Scientist: The starting design is a 76-residue minibinder against a Fic family protein from Capnocytophaga, possibly just one domain of it.

The target sequence is: QGVENSRSKTQGVKRQGVKRQGVEKARSNKKEKIIERIIAFCQEPHTLQEIAQELGFSDRYKMKRKYINPLLGDVLQMTSVESKNAPTQKYVVISK

The starting binder is: LLEEFRQYVEAVLARPEILLSERGRDRVFYRLEDFERQLRAEAAAGAAGAPSEEEIDRLMDDAYDRFSAAIERARQ

The predicted pose of the binder on its target:
């Protein structure tokens, strides 16, 4: 008994499966696909408008609340802290 | 805090022209996000009179829907 966890699943998995950290991998096929598209698109920083256009959403504010905000602080980060209200604010995947 | 949120929502809906500019919409919706964050923090802390998480969800969904409808109506 004493085989220790020298290799947990903590190594470098950020580029594919995030370890179950409370980010919901819902069985909702649509929501899950939308989240994956956001993550792929935001490998480079993009504004809310650019994200909405890329995914085909007409209401960027509802999109932000439904899909972006749950990812902030865990998967996505804002590029500007000073101008959080600015329309030029961008969102990018958190570099770990 | 809940009363301040309700007053803010009604104030915006009373003068919806603020929602016609991109800057106005951003200011309003970011303010809503600040309200939501604060409401959820009070609920998590167990503050007396704080709405439940489900009630907060409903309040925010309603505010977002009402503002979206006001924007659409004003663009007619």
């Amino acid at each position: 008994q004493g085989v220790e966890n020298s290799r947990s699943k903590t190594q470098g998995v950020k580029r594919q499966g995030v370890k179950r950290q409370g980010v919901e991998k819902a069985r909702s096929n649509k929501k899950e696909k939308i989240i994956e598209r956001i993550i792929a698109f935001c490998q480079e920083p993009h504004t809310l408008q650019e994200i909405a256009q890329e995914l085909g959403f007409s209401d960027r504010y509802k999109m932000k609340r439904k899909y972006i905000n749950p990812l902030l602080g865990d998967v996505l980060q804002m590029t500007s802290v000073e101008s959080k209200n600015a329309p030029t604010q961008k969102y990018v995947v958190i570099s770990k | 805090l809940l009363e301040e949120f309700r007053q803010y929502v009604e104030a915006v809906l009373a003068r919806p022209e603020i929602l016609l500019s991109e800057r106005g919409r951003d200011r309003v919706f970011y303010r809503l996000e600040d309200f939501e964050r604060q409401l959820r923090a009070e609920a998590a802390a167990g503050a007396a009179g704080a709405p439940s998480e489900e009630e907060i969800d409903r309040l925010m969904d309603d505010a977002y829907d009402r503002f979206s409808a006001a924007i659409e109506r004003a663009r007619q």

How does it sit?

Colleague: Every structure and binding outcome here comes from computation, not experiment. The binder lays its third and fourth helices against a positively charged patch. Binder E22 forms a salt bridge with target R60, E33 with target K64, E36 and D61 with target R65, and D65 with target K62. Binder F29 and Y64 pack against target Y61, and a target loop from K84 to P87 borders the site.

Scientist: Binder D26, in the third helix, hydrogen-bonds to target Y61. Does D26→Y leave predicted binding better or worse than in the starting design?

Colleague: Better. The tyrosine packs against target L48, R60, Y61, N85, A86 and P87, and hydrogen-bonds to R60. Its ring probably fills space between the target's helices and loop that aspartate cannot reach. Binder R25 also stops crowding the like-charged target R60. This mutant becomes the reference, the design we build on and compare against.

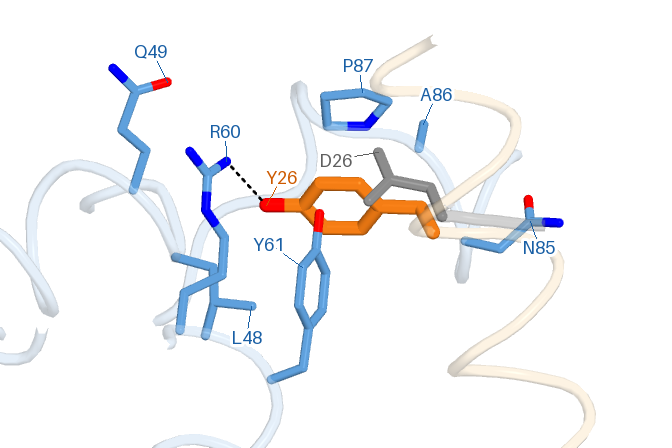
D26→Y among target L48, R60, Y61, N85 and P87, with the old side chain gray, the new one orange and target residues blue. These views use one predicted model apiece and draw its polar contacts as dashes; the text goes by what most predictions agree on, which may be fewer bonds.

Scientist: Binder E22, in the same helix, pairs with target R60 and rests on P87. Is the E22→M mutant expected to bind less well than the reference?

Colleague: Yes, it is predicted to bind much less well, and it has no reliable placement on the target. Methionine gives up the charge pair, though that alone may not explain so large a drop. We keep E22.

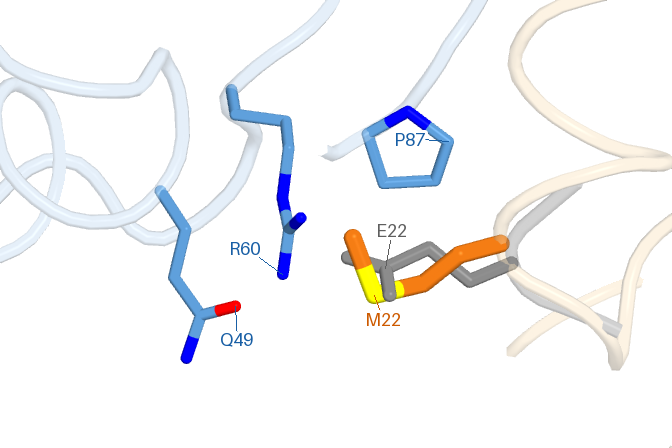
E22→M overlaid on the earlier pose, with target Q49, R60 and P87.

Scientist: Binder Y30 now lies against target loop residues K84 and N85. Is Y30→G expected to enhance or reduce affinity?

Colleague: It is expected to enhance it greatly, so this is the new reference. Glycine only grazes target N85, and binder R37 comes near the like-charged target K84. Neither explains the gain, but perhaps the bulky ring was keeping the loop from settling against the helix.

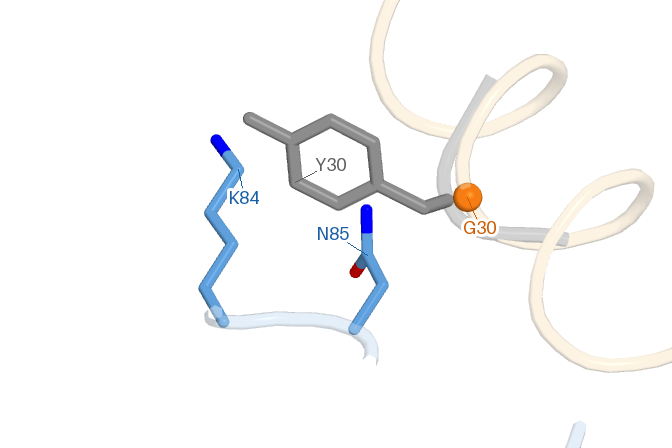
Y30→G beside target K84 and N85.

Scientist: Binder F29 packs on target Y61, while E36 and D65 pair with target R65 and K62. Do F29→Y, E36→Q and D65→E together reduce predicted affinity?

Colleague: Yes, predicted affinity falls sharply, with no dependable pose. The mutant adds a hydroxyl at a packing site, neutralises one acid and lengthens another. Any of these could be responsible, and none is kept.

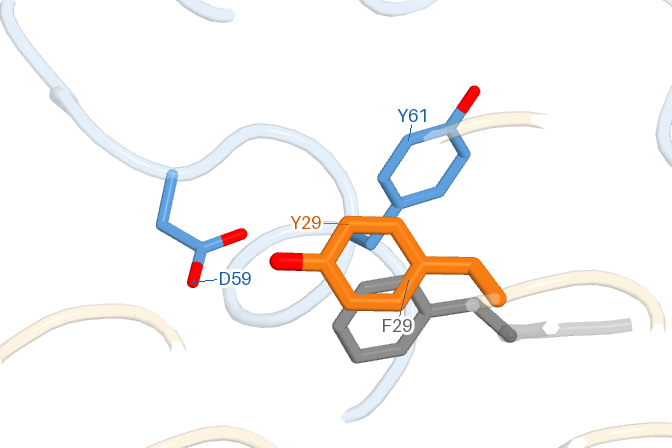
F29→Y with target D59 and Y61.

Scientist: In the fourth helix, binder Y64 packs against target Y61, K62 and R65, while I71 has no lasting contact. How do Y64→A and I71→L, plus E22→Q beside target R60, affect the bound state?

Colleague: The modelled bound state is strongly destabilised, and its geometry is uncertain. Removing the ring plausibly leaves a gap, but a salt bridge goes too, so the causes cannot be separated. The reference stands.

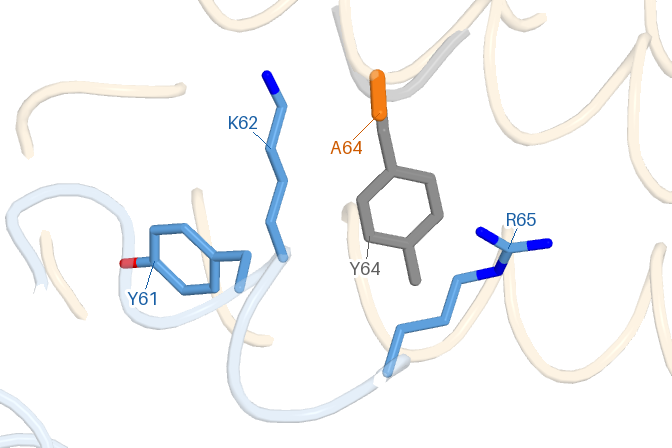
Y64→A overlaid on the earlier pose, with target Y61, K62 and R65.

Scientist: Binder E33 pairs with target K64 and hydrogen-bonds to N69, and binder D34 just brushes target K84. Do E33→Q and D34→G, with E22→R beside target R60, hurt predicted binding?

Colleague: Yes, they hurt predicted binding badly, leaving no convincing arrangement, and are dropped. Three acids vanish and an arginine arrives opposite a basic surface, which may be too large a shift in charge.

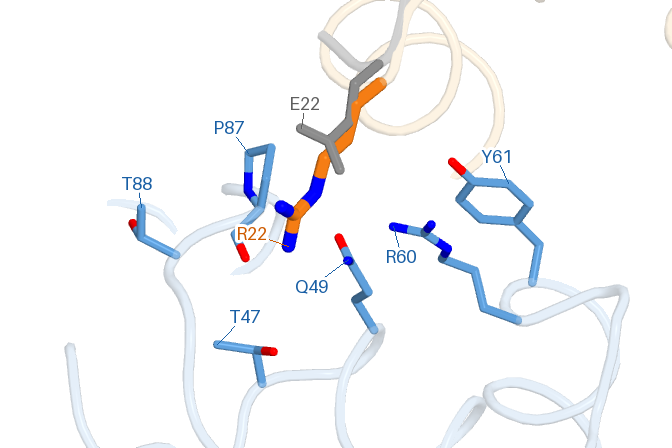
E22→R overlaid on the earlier pose, with target residues including Q49, R60 and P87.

Scientist: Take E33→K alone, at that contact with target K64 and N69. Is binding predicted to be better or worse than the reference's?

Colleague: Far worse, and no pose can be trusted. A lysine would face target K64 in place of an attractive partner, but without a structure I cannot say that charge is the deciding factor. E33 stays.

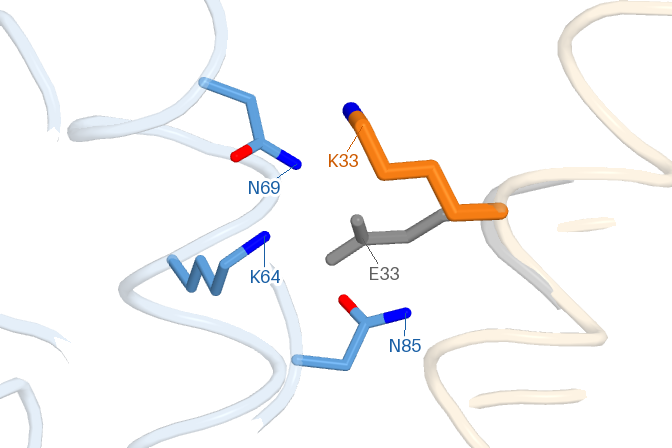
E33→K overlaid on the earlier pose, with target K64, N69 and N85.

Scientist: Binder R27 and R75, in the third and fourth helices, have no steady contact with the target. Is the mutant with R27→A and R75→Q expected to bind less well?

Colleague: No, it is predicted to bind better, and both substitutions enter the reference. The new residues make no steady contacts either. Shedding two positive charges may ease long-range repulsion from the basic site, although neither substitution can be credited individually.

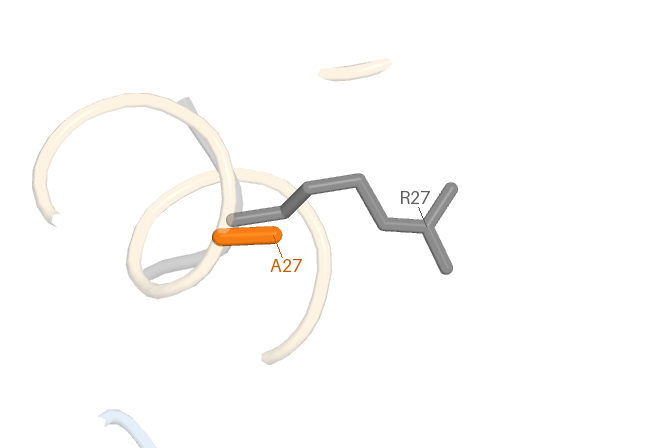
R27→A, with no target residue close enough to draw.

Scientist: Binder Y26 sits between the target's helices and loop, and binder D61 pairs with target R65. Are Y26→I and D61→Q expected to enhance or reduce affinity?

Colleague: They are expected to reduce it greatly, and the binder finds no clear position. Isoleucine lacks tyrosine's reach and hydroxyl, and glutamine lacks aspartate's charge. Either loss could matter, and we keep neither substitution.

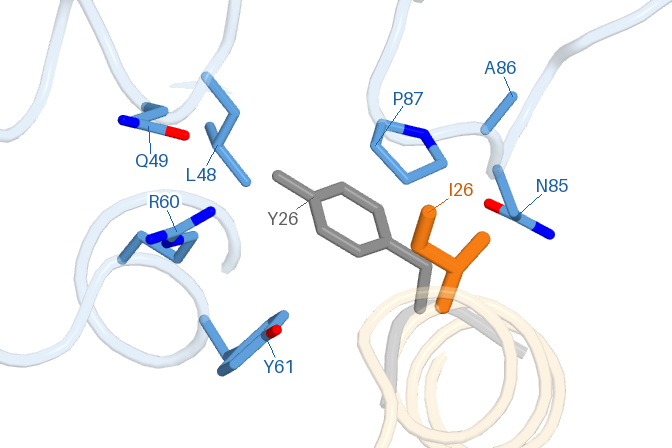
Y26→I overlaid on the earlier pose, with target residues including L48, R60, Y61 and P87.

Scientist: Binder G30 grazes target N85, and binder S68 hydrogen-bonds to target D59. Do G30→S and S68→A reduce computed affinity?

Colleague: Yes, computed affinity drops steeply, so the reference is unchanged. S30 and binder E33 gain hydrogen bonds to target N85, but A68 loses the one to target D59. Binder Y26 picks up target S83 while losing L48 and its hydrogen bond to R60. Binder R25 loses its hydrogen bond to target Y61 and approaches R60. The interface seems to shift, with the new bonds failing to compensate.

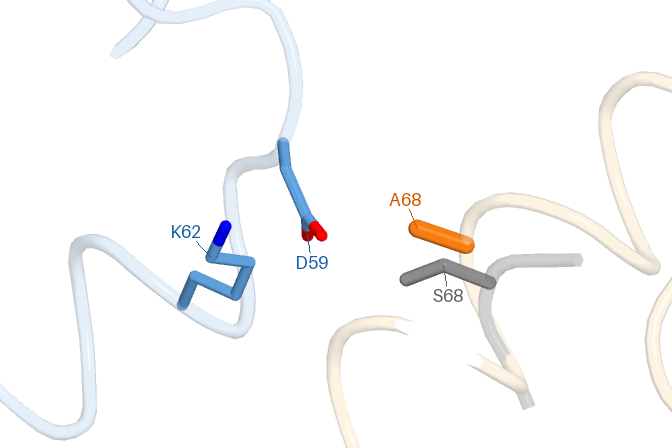
S68→A with target D59 and K62.

Scientist: Binder E22 and E33 pair with target R60 and K64, and binder Y64 covers target Y61, K62 and R65. What do E22→R, E33→A and Y64→K do to the bound state?

Colleague: They are predicted to destabilise it severely, with no credible pose, and are discarded. Two salt bridges and an aromatic contact go while two positive charges arrive, which probably suits this basic patch poorly.

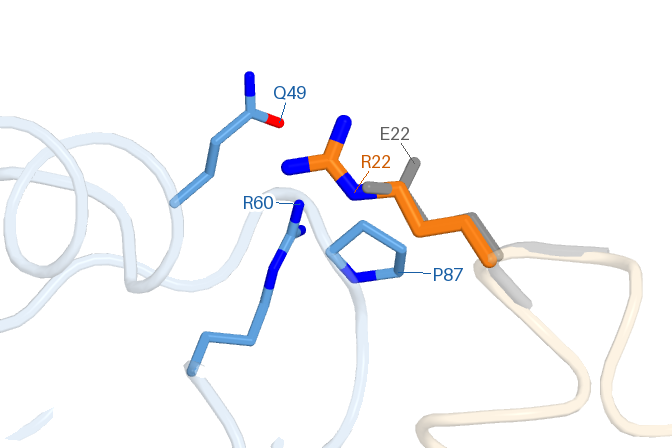
E22→R overlaid on the earlier pose, with target Q49, R60 and P87.

Scientist: Does Y64→I alone, at that same packing site, hurt modelled binding?

Colleague: Yes, it hurts modelled binding greatly, and the placement becomes unreliable. This isolates the position and suggests that hydrophobicity is not enough. A broad ring can probably lie against target Y61 and the long stems of K62 and R65 as a short, branched side chain cannot. Binder Y64 stays.

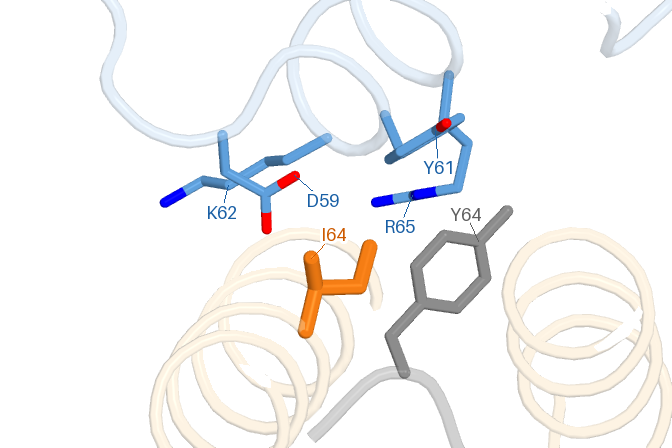
Y64→I with target D59, Y61, K62 and R65.

Scientist: Binder R25 packs on and hydrogen-bonds to target Y61. Binder Q7, in the first helix, and G24, in the third, make no steady contact. Do Q7→R, G24→N and R25→Q leave predicted binding better or worse?

Colleague: Better, and all three join the reference. Q25 keeps both interactions with target Y61, while R7 and N24 stay out of contact, so the contacts do not explain the gain. Moving a positive charge away from the interface may help, but no substitution is isolated.

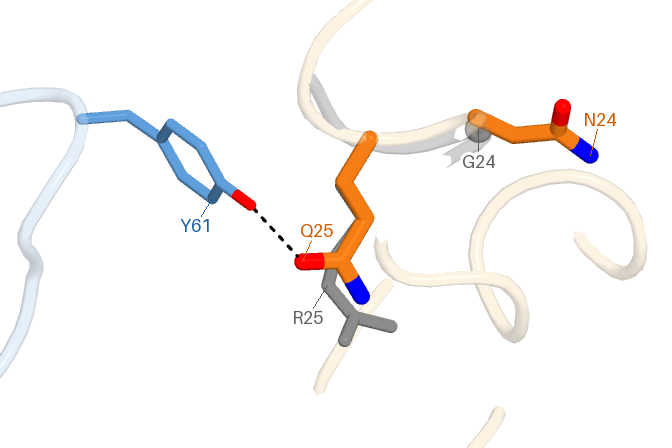
R25→Q and G24→N with target Y61.

Scientist: Binder E22 still pairs with target R60 and packs on P87. Is the E22→I mutant expected to bind less well than the reference?

Colleague: No, comparable binding is predicted, and the reference keeps E22. Isoleucine only skims target R60, Y61 and P87, so the salt bridge appears dispensable in this design. Methionine was placed in an earlier reference, and the contacts do not show whether side chain or background accounts for the difference.

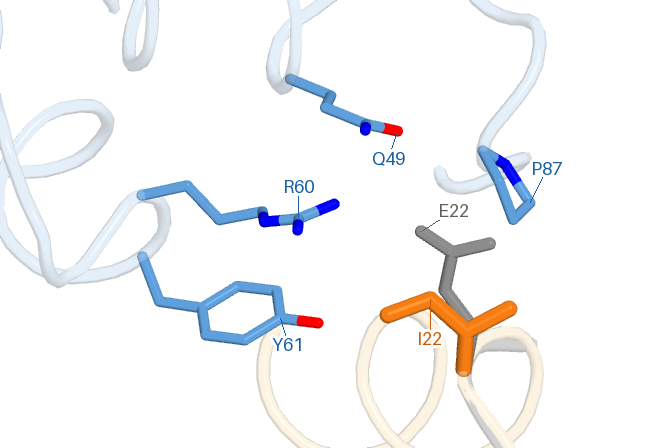
E22→I with target Q49, R60, Y61 and P87.

Scientist: Now take E22→D beside target R60, Y26→I between the target's helices and loop, and E33→Y beside target K64 and N69. Is that expected to enhance or reduce affinity?

Colleague: It is expected to reduce it greatly, so none is kept. D22 retains the salt bridge but leaves target P87. I26 packs only on target N85 and P87, and Y33 rests on target N69 without glutamate's polar bonds. The thinner packing at position 26 is a plausible cause, though it is not isolated.

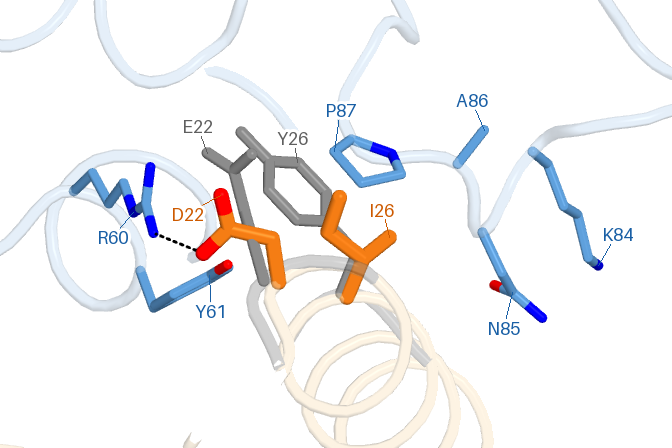
Y26→I and E22→D, with the old binder overlaid on the new pose, near target R60, Y61, N85 and P87.

Scientist: Binder E22 touches target R60 and P87, F29 touches target Y61, and I71 has no steady partner. Do E22→D, F29→Y and I71→L reduce predicted affinity?

Colleague: Yes, predicted affinity falls a long way, and the reference holds. D22 and Y29 keep the old contacts, and L71 gains none. However, binder Y26 loses its packing and hydrogen bond with target R60, which now bonds to binder Q25, and binder R37 moves away from target K84. These conservative substitutions may lower predicted binding indirectly, by disturbing Y26.

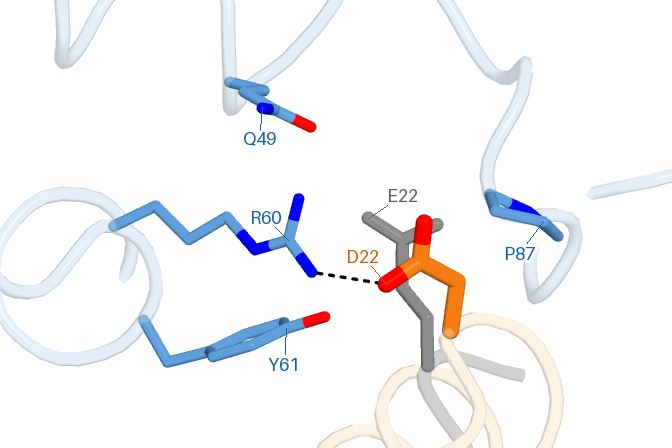
E22→D with target Q49, R60, Y61 and P87.

Scientist: Binder E33 still bonds to target K64 and N69. How does E33→R affect the bound state?

Colleague: The computed bound state is about as stable as before, and we retain E33. Arginine packs on target N69 despite lying near the like-charged K64 and K84. Charge reversal alone therefore seems not to explain the lysine result. Arginine's packing may compensate, or the newer reference may be more tolerant.

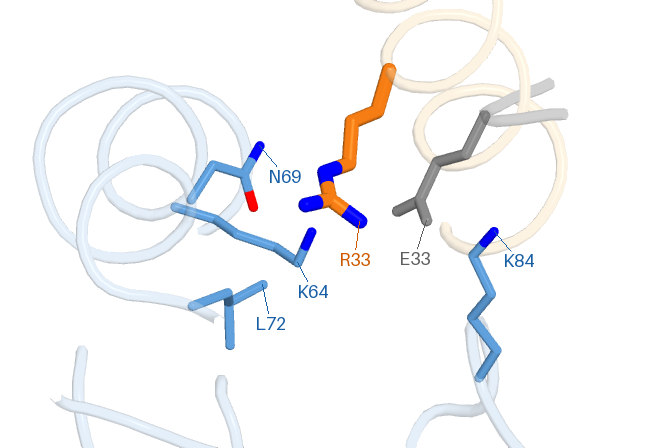
E33→R with target K64, N69, L72 and K84.

Scientist: Binder L39 and A43, in the third helix, have no lasting target contact. Do L39→F and A43→L hurt predicted binding?

Colleague: No, predicted binding is essentially unchanged, and they are not adopted. Neither larger side chain engages the target, so the extra bulk presumably has nothing to contribute there.

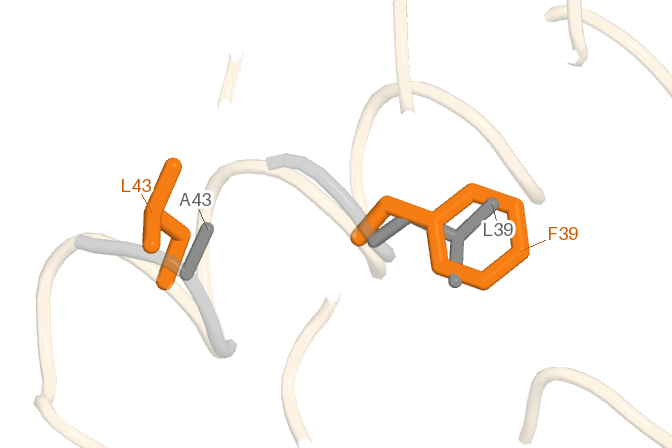
L39→F and A43→L, with no target residue close enough to draw.

Scientist: Which design comes out best overall?

Colleague: The one carrying Q7→R, G24→N, R25→Q, D26→Y, R27→A, Y30→G and R75→Q. It is predicted to bind far better than the starting design, with a confidently modelled interface.

Its sequence is: LLEEFRRYVEAVLARPEILLSERNQYAVFGRLEDFERQLRAEAAAGAAGAPSEEEIDRLMDDAYDRFSAAIERAQQ

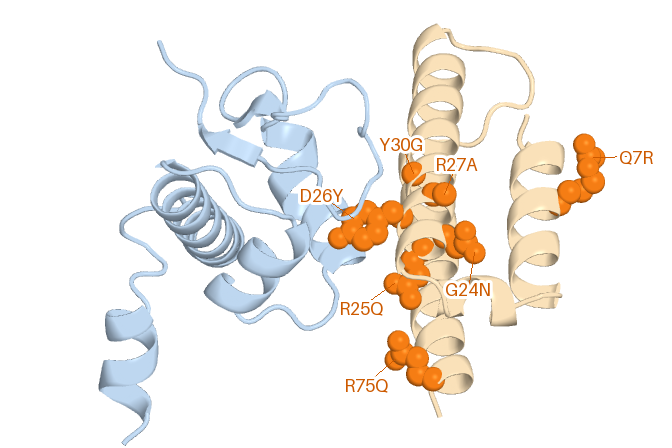
The final complex, with the target pale blue, the binder pale orange and side chains that differ from the start as orange spheres.

Scientist: So what does this target want from a binder?

Colleague: The predictions favor two tyrosines: binder Y26, reaching from target L48, R60 and Y61 to the N85–P87 loop, and binder Y64, lying across target Y61, K62 and R65. They favor glycine over tyrosine at binder position 30, next to that loop. Binder Q25 and F29 also pack on target Y61, and S68 hydrogen-bonds to target D59, though their individual worth is unresolved.

Around these, the favored design sets acids against basic residues: binder E22 with target R60, E33 with target K64, E36 and D61 with target R65, and D65 with target K62. Not every pair looks essential, since isoleucine at 22 and arginine at 33 are tolerated. The predictions argue against shrinking either tyrosine, stripping several acids at once, or pulling Y26 off target R60, and they give no support to methionine at 22 or lysine at 33.